The binder covers a largely helical face of a hemerythrin family protein from Geothrix, where hydrophobic side chains lie beside a run of acidic ones and the loop that begins the chain forms one edge.

Target sequence: MSMVIWNPAWETGIPLIDQQHQALLAQFEALLVAIHENHPDDRIPPLLQFLADYVETHFALEEGLMQVADYPGFAGHKAIHDRMRARVGQLVEAARGNPATLTEEVIDFLTDWLLRHINEEDRRMAQHVHHAGGTQARPESGIVP

Starting binder, a 75-residue minibinder: NKGKRRFYKIIIRIMRRIARIMAEKSEDPEKVARKAREFIKRVEDAREELGKLGDDEFFERLRKILQEFIELLSQ

Computed backbone of the complex, before any changes:
Amino acid sequence: MSMVIWNPAWETGIPLIDQQHQALLAQFEALLVAIHENHPDDRIPPLLQFLADYVETHFALEEGLMQVADYPGFAGHKAIHDRMRARVGQLVEAARGNPATLTEEVIDFLTDWLLRHINEEDRRMAQHVHHAGGTQARPESGIVP
Amino acid sequence: NKGKRRFYKIIIRIMRRIARIMAEKSEDPEKVARKAREFIKRVEDAREELGKLGDDEFFERLRKILQEFIELLSQ
């Protein structure tokens, strides 16, 4: 049974970024399945561990791309990343107490991530990266980020 | 059952949060909010009928409802 909730309009056109976004969506859908099956507290700790690893690797990738592309929105985008890193840390700490109480809070966080960050900020970044690459197109690929 | 009731409530919660976010970003926030309220009301009015579905059908129907809602508000 397919559990994919993916909107093609959310694609950045940067394959590694899009793969990482799809991995996040798979975690969101796994939580929905666990809620349906009435065991979300089994799913919350592994999900939060995934998010903790994700914010270190995925956000670092995006920040590196923005710096190489000289993205004028870097400071604002990084500020969003820093708030999300802090929020994940808070959720990880809260889950040590009672993960069952966090289901709605994690759902809200993931919903905000999809709509505010992926659908808006990452797409805006990707448009700049593509535009910069297209307007700076080179015969050699050795400088491409 | 308890899993179905909680899942339904979570889907409604997600839709309400999407509606707030998309209205904030819209050139016509009242239109978005009205479309969202009307859609959510139809889902709420169908709660008893949805509850009669088998577990897998219930899950898939609510997932499809959420997808339709996102598409509606993205227009």

All structures and binding effects here are model predictions, not experimental findings. The binder meets the target through its helices 1 and 3. Each candidate is built on the baseline, the best design so far, and its mutations are kept only if it replaces that baseline.

The first candidate combines R17Y in helix 1 with D55G in helix 3, and its predicted affinity sinks far below the baseline. The binder's Arg17 normally lies against the target's Asp108, Thr111 and Asp112, forming salt bridges with the aspartates, while its Asp55 makes a backbone hydrogen bond to the target's His36. Tyrosine lacks the charge and glycine can loosen a helix, but with no reliable pose, neither explanation can be checked.

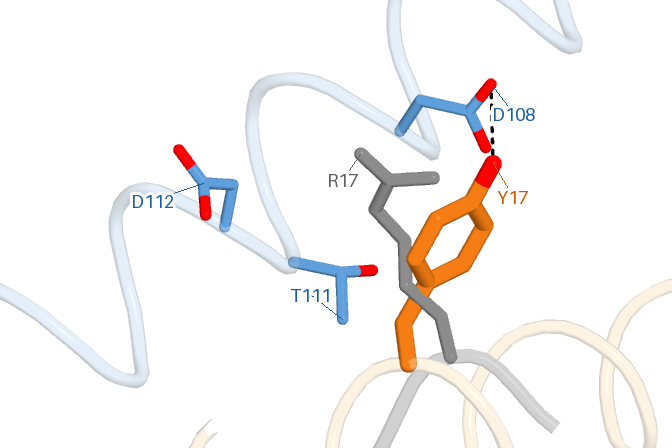
R17Y beside the target's Asp108, Thr111 and Asp112, with the old side chain gray, the new one orange and target residues blue. The close-ups each come from a single predicted structure, whose polar contacts are dashed; the description keeps to bonds found in a majority of the models.

R13K in helix 1 with R63E in helix 3 greatly weakens the predicted association. In the baseline, Arg13 touches the target's Glu104 and pairs with Asp108, while Arg63 reaches the target's Ser2 backbone and Met3. Shortening one positive side chain and reversing the other's charge may suit this acidic surface poorly, though the candidate cannot be placed with confidence.

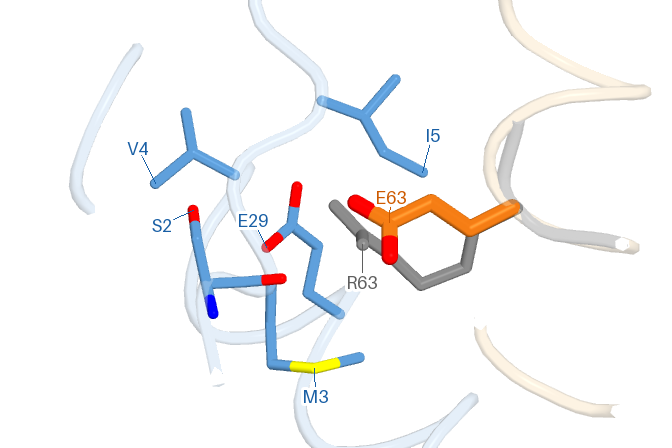
R63E, laid onto the baseline's pose, near the target's Ser2 to Ile5 and Glu29.

With E24Q in helix 1 and R63E, the binder is predicted to bind worse. Its Glu24 salt bridge to the target's Arg116 becomes a hydrogen bond from glutamine. Glu63 trades the target's Ser2 and Met3 for Val4 and sits near the like charge of Glu29. Both changes look electrostatically unfavorable.

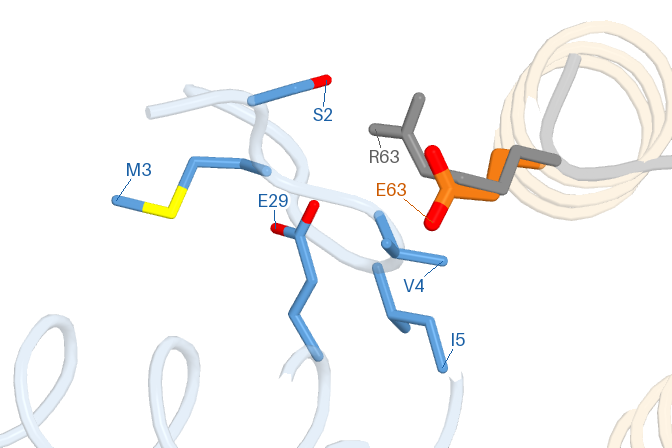
R63E near the target's Ser2 to Ile5 and Glu29.

The predicted affinity of the candidate carrying R17K and, in helix 3, E60I falls below the baseline. Lys17 keeps arginine's neighbors but loses the salt bridges to the target's Asp108 and Asp112. Glu60 only grazes the target's Met3, and isoleucine finds no lasting partner. Lysine's shorter reach is a plausible cause, although it is not tested alone.

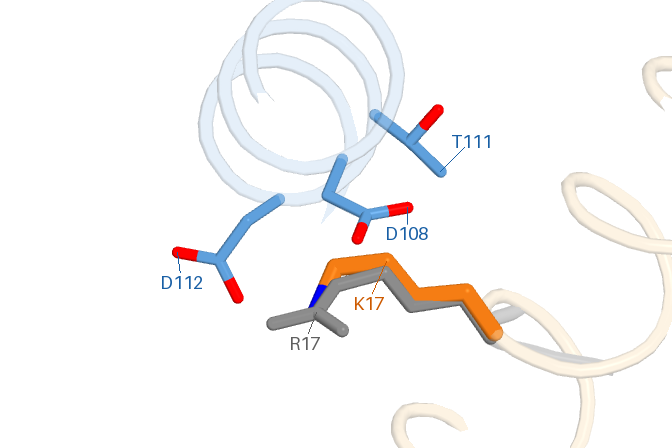
R17K against the target's Asp108, Thr111 and Asp112.

R17Q with L66W in helix 3 leaves the modelled association much weaker. Glutamine cannot make Arg17's salt bridges, and tryptophan adds bulk where Leu66 just brushes the target's Ile5. No dependable pose emerges to show which matters.

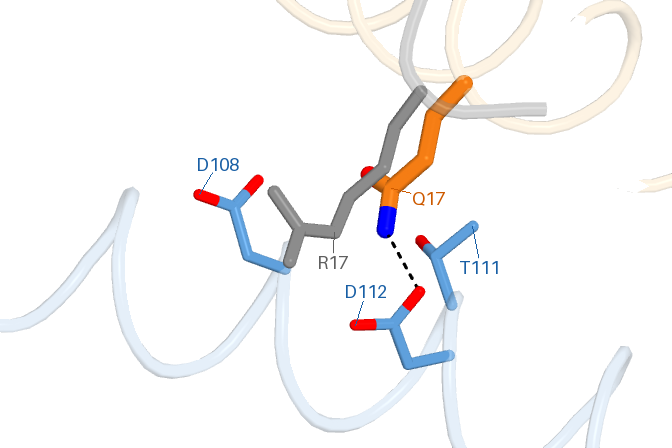
R17Q by the target's Asp108, Thr111 and Asp112.

A candidate with R6M and F7I, early in helix 1, is expected to bind far worse. The binder's Arg6 hydrogen-bonds to the target's Thr103 and pairs with Glu104, while its Phe7 rests on the target's Leu32, Ile35 and His36. The mutations remove a charge and a broad ring together, and the resulting placement is uncertain.

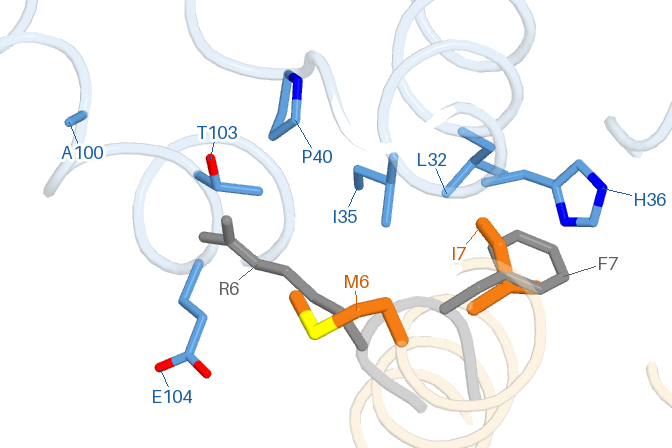
F7I and R6M near the target's Leu32, Ile35, His36, Thr103 and Glu104.

For F7L with R17Y, predicted affinity drops far below the baseline. Leucine keeps phenylalanine's partners, but Tyr17 touches the target's aspartates without salt bridges and leaves Thr111, which the binder's Ile18 now meets. The binder's Arg6 also loses its salt bridge to the target's Glu104. The lost charge pairing may explain the drop.

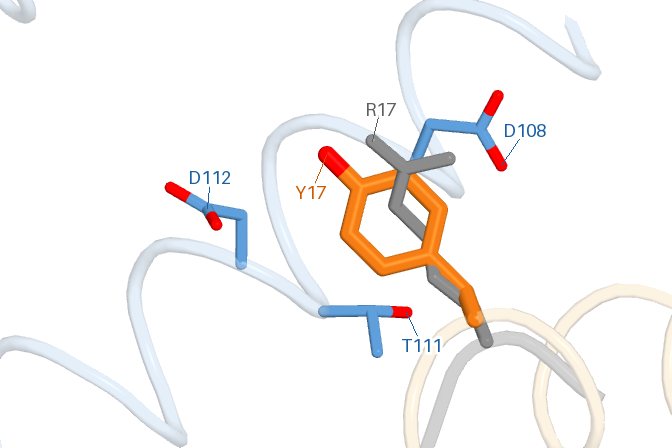
R17Y with the target's Asp108, Thr111 and Asp112.

Pairing R17K with E24M sharply weakens the computed association. Lys17 again stays in contact without salt bridges, and Met24 gives up the target's Arg116 with nothing in return. Charge pairs thus vanish at separate points along helix 1, which could account for the size of the loss.

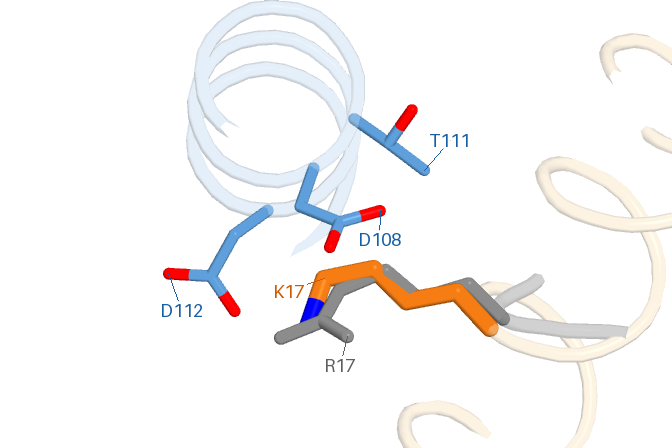
R17K beside the target's Asp108, Thr111 and Asp112.

With I10Q and E24F, both in helix 1, predicted binding is much worse. The binder's Ile10 nestles among the target's Ile35, Glu104 and Ile107, a mostly hydrophobic spot where glutamine's amide could be poorly satisfied. Phenylalanine cannot replace Glu24's salt bridge. These remain chemical guesses, since the pose is unreliable.

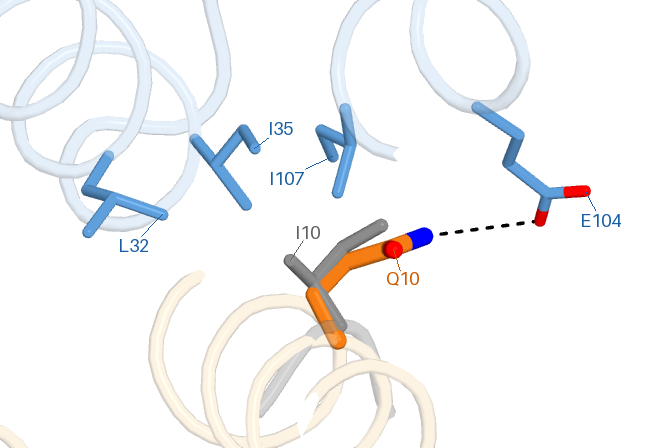
I10Q among the target's Leu32, Ile35, Glu104 and Ile107.

The candidate with I10W and R17K has a predicted affinity far beneath the baseline. Tryptophan may be too large for the space isoleucine fills by the target's Ile35 and Ile107, and lysine may pair less well with the aspartates. There is no trustworthy complex to inspect.

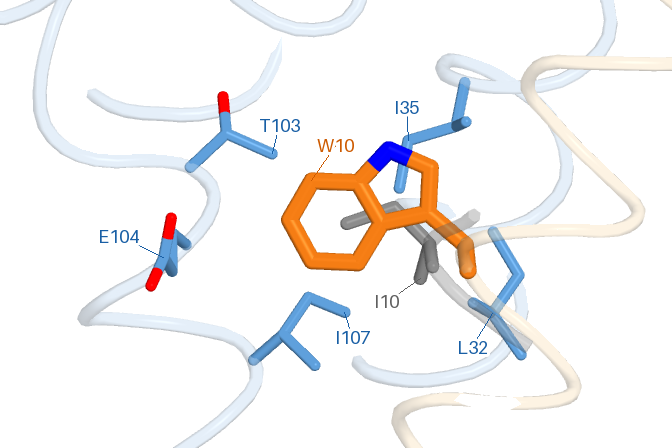
I10W near the target's Leu32, Ile35, Thr103, Glu104 and Ile107.

I21M and K25R, late in helix 1, weaken the predicted association. Ile21 spans the target's Asp112, Leu115 and Arg116, whereas methionine reaches only Leu115. Lys25 hydrogen-bonds to the target's Leu115 backbone and pairs with Glu120, but arginine holds no stable contact despite its matching charge. The binder's distant Arg6 also loses its hydrogen bond to the target's Thr103. These conservative swaps seem to fit less well.

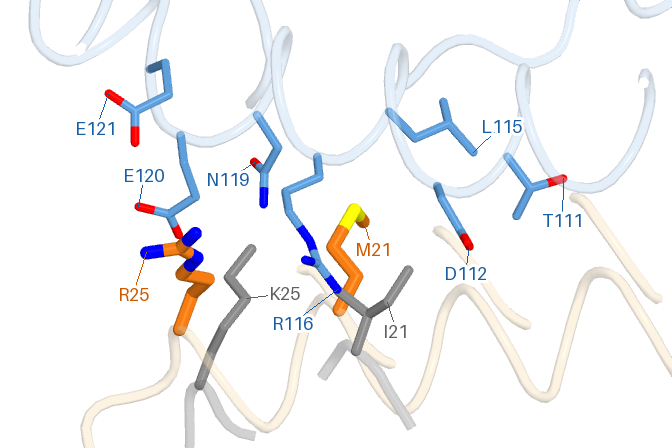
I21M and K25R near the target's Asp112, Leu115, Arg116 and Glu120.

Q67F, in helix 3, is predicted to bind worse than the baseline. Gln67 skims the target's Val4 and Ile5, and phenylalanine settles against Ile5. That looks like a reasonable hydrophobic contact, so the contacts do not explain the result.

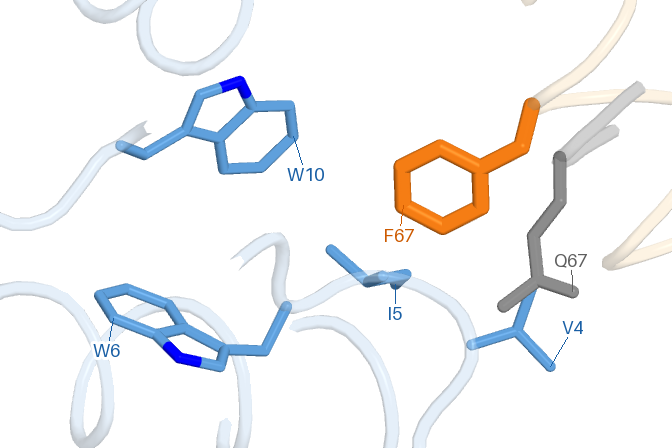
Q67F near the target's Val4, Ile5, Trp6 and Trp10.

With F59Y, in helix 3, the computed affinity rises above the baseline. Phe59 contacts the target's Met3, Leu32, Val33 and His36, and tyrosine keeps only Val33 and His36. Elsewhere, the binder's Ile14 gains the target's Ile5, and its Leu66 gains Val4. The added hydroxyl shows no hydrogen bond, so the benefit may come from a shift in packing against the loop. F59Y joins the baseline.

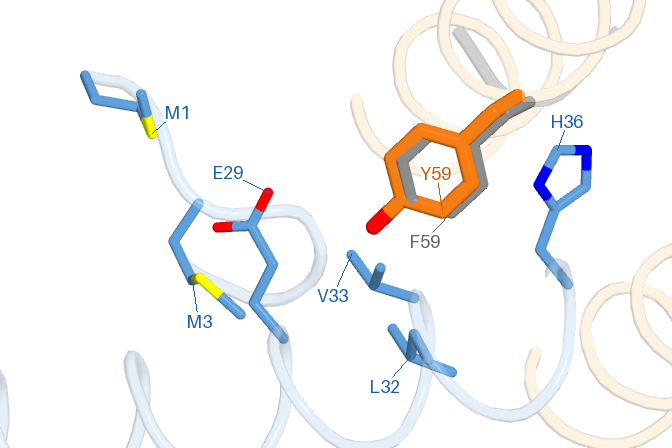
F59Y among the target's Met3, Leu32, Val33 and His36.

Relative to this new baseline, K25Q with R63M strengthens the predicted association. In the baseline, Lys25 pairs with the target's Glu120 but lies close to the positive Arg116. Neutral glutamine avoids that repulsion and hydrogen-bonds to Glu120 and the Leu115 backbone. Arg63, which in this baseline contacts the target's Ser2 and Val4 and forms a salt bridge with Glu29, gives way to a methionine lying against Ile5, Glu29 and Leu32. The binder's Ile14, Leu66 and Ile70 lose some contacts with the loop. Relieved repulsion, new hydrophobic packing or both may outweigh the losses, and the mutations are carried forward together.

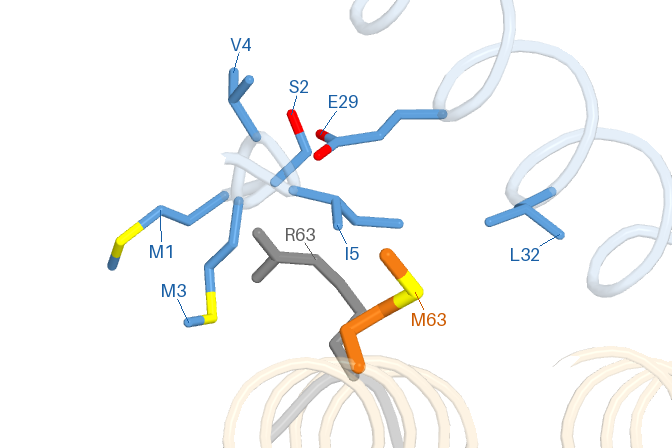
R63M among the target's Ser2, Val4, Ile5, Glu29 and Leu32.

E60N is expected to bind about the same as the baseline. Glu60 makes only glancing contact with the target's Met1 and Met3, and asparagine makes none that persists, while the binder's Lys2 picks up the target's Asn38. Position 60 appears peripheral, and the mutation is not kept.

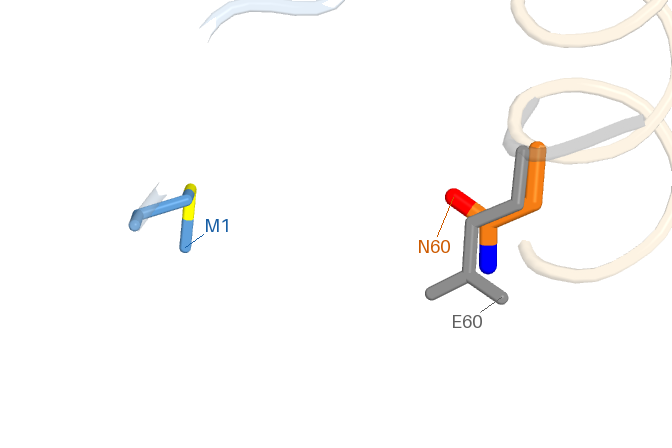
E60N near the target's Met1.

With F7T and R17K, the modelled affinity falls below the baseline. The binder's Thr7 hydrogen-bonds to the target's His36 but leaves Leu32 and Ile35. Lys17 keeps a salt bridge to the target's Asp112 but not Asp108, and the binder's Arg6 loses hold of the target's Ile35, Thr103 and Glu104. The new hydrogen bond apparently cannot repay these losses.

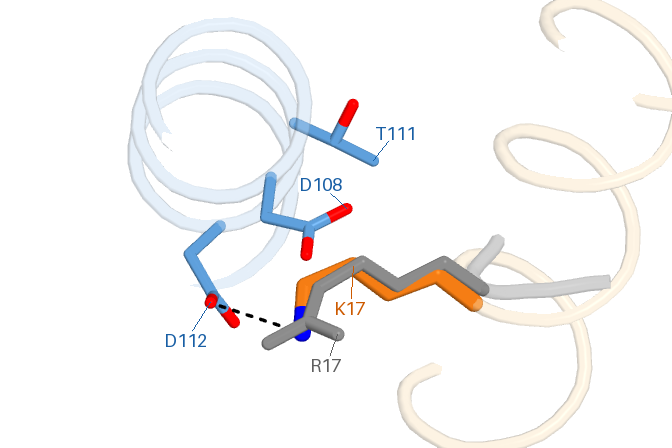
R17K alongside the target's Asp108, Thr111 and Asp112.

The best design overall carries K25Q, F59Y and R63M. It is predicted to bind far better than the starting binder, with a confidently modelled interface.

Final sequence: NKGKRRFYKIIIRIMRRIARIMAEQSEDPEKVARKAREFIKRVEDAREELGKLGDDEFYERLMKILQEFIELLSQ

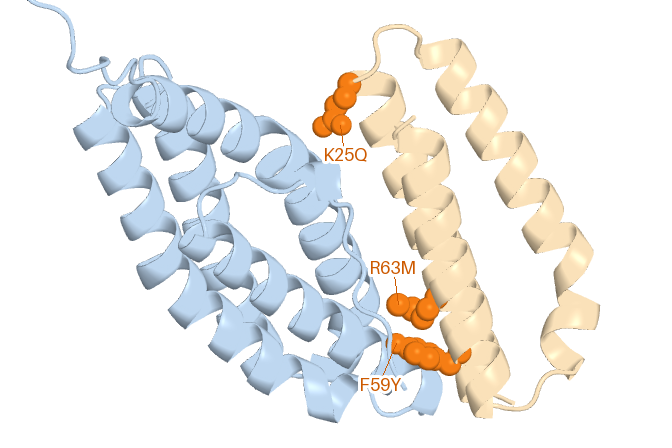
The final complex, with the target pale blue, the binder pale orange and the side chains changed by K25Q, F59Y and R63M as orange spheres.

The predictions favor a helix 1 that matches the target's charges: arginines at binder positions 6, 13 and 17 facing Glu104, Asp108 and Asp112, and glutamate at 24 facing Arg116. Every candidate replacing Arg17 fares worse, even with lysine, though each carries another mutation too. Between these charges, the favored design keeps Phe7 against the target's Leu32, Ile35 and His36, and medium-sized hydrophobic side chains at 10, 14, 18, 21 and 22 covering Phe28, Ile35, Ile107 and Leu115.

In helix 3, the models prefer tyrosine at 59, the only gain traced to a single mutation. They also favor methionine at 63, by the target's Ile5 and Leu32, together with a neutral hydrogen-bonding glutamine at 25 in helix 1. They argue against phenylalanine at 67 and, less directly because the mutations come in pairs, against a negative charge near the target's Glu29, a smaller side chain at binder position 7, or a polar or bulky one at 10.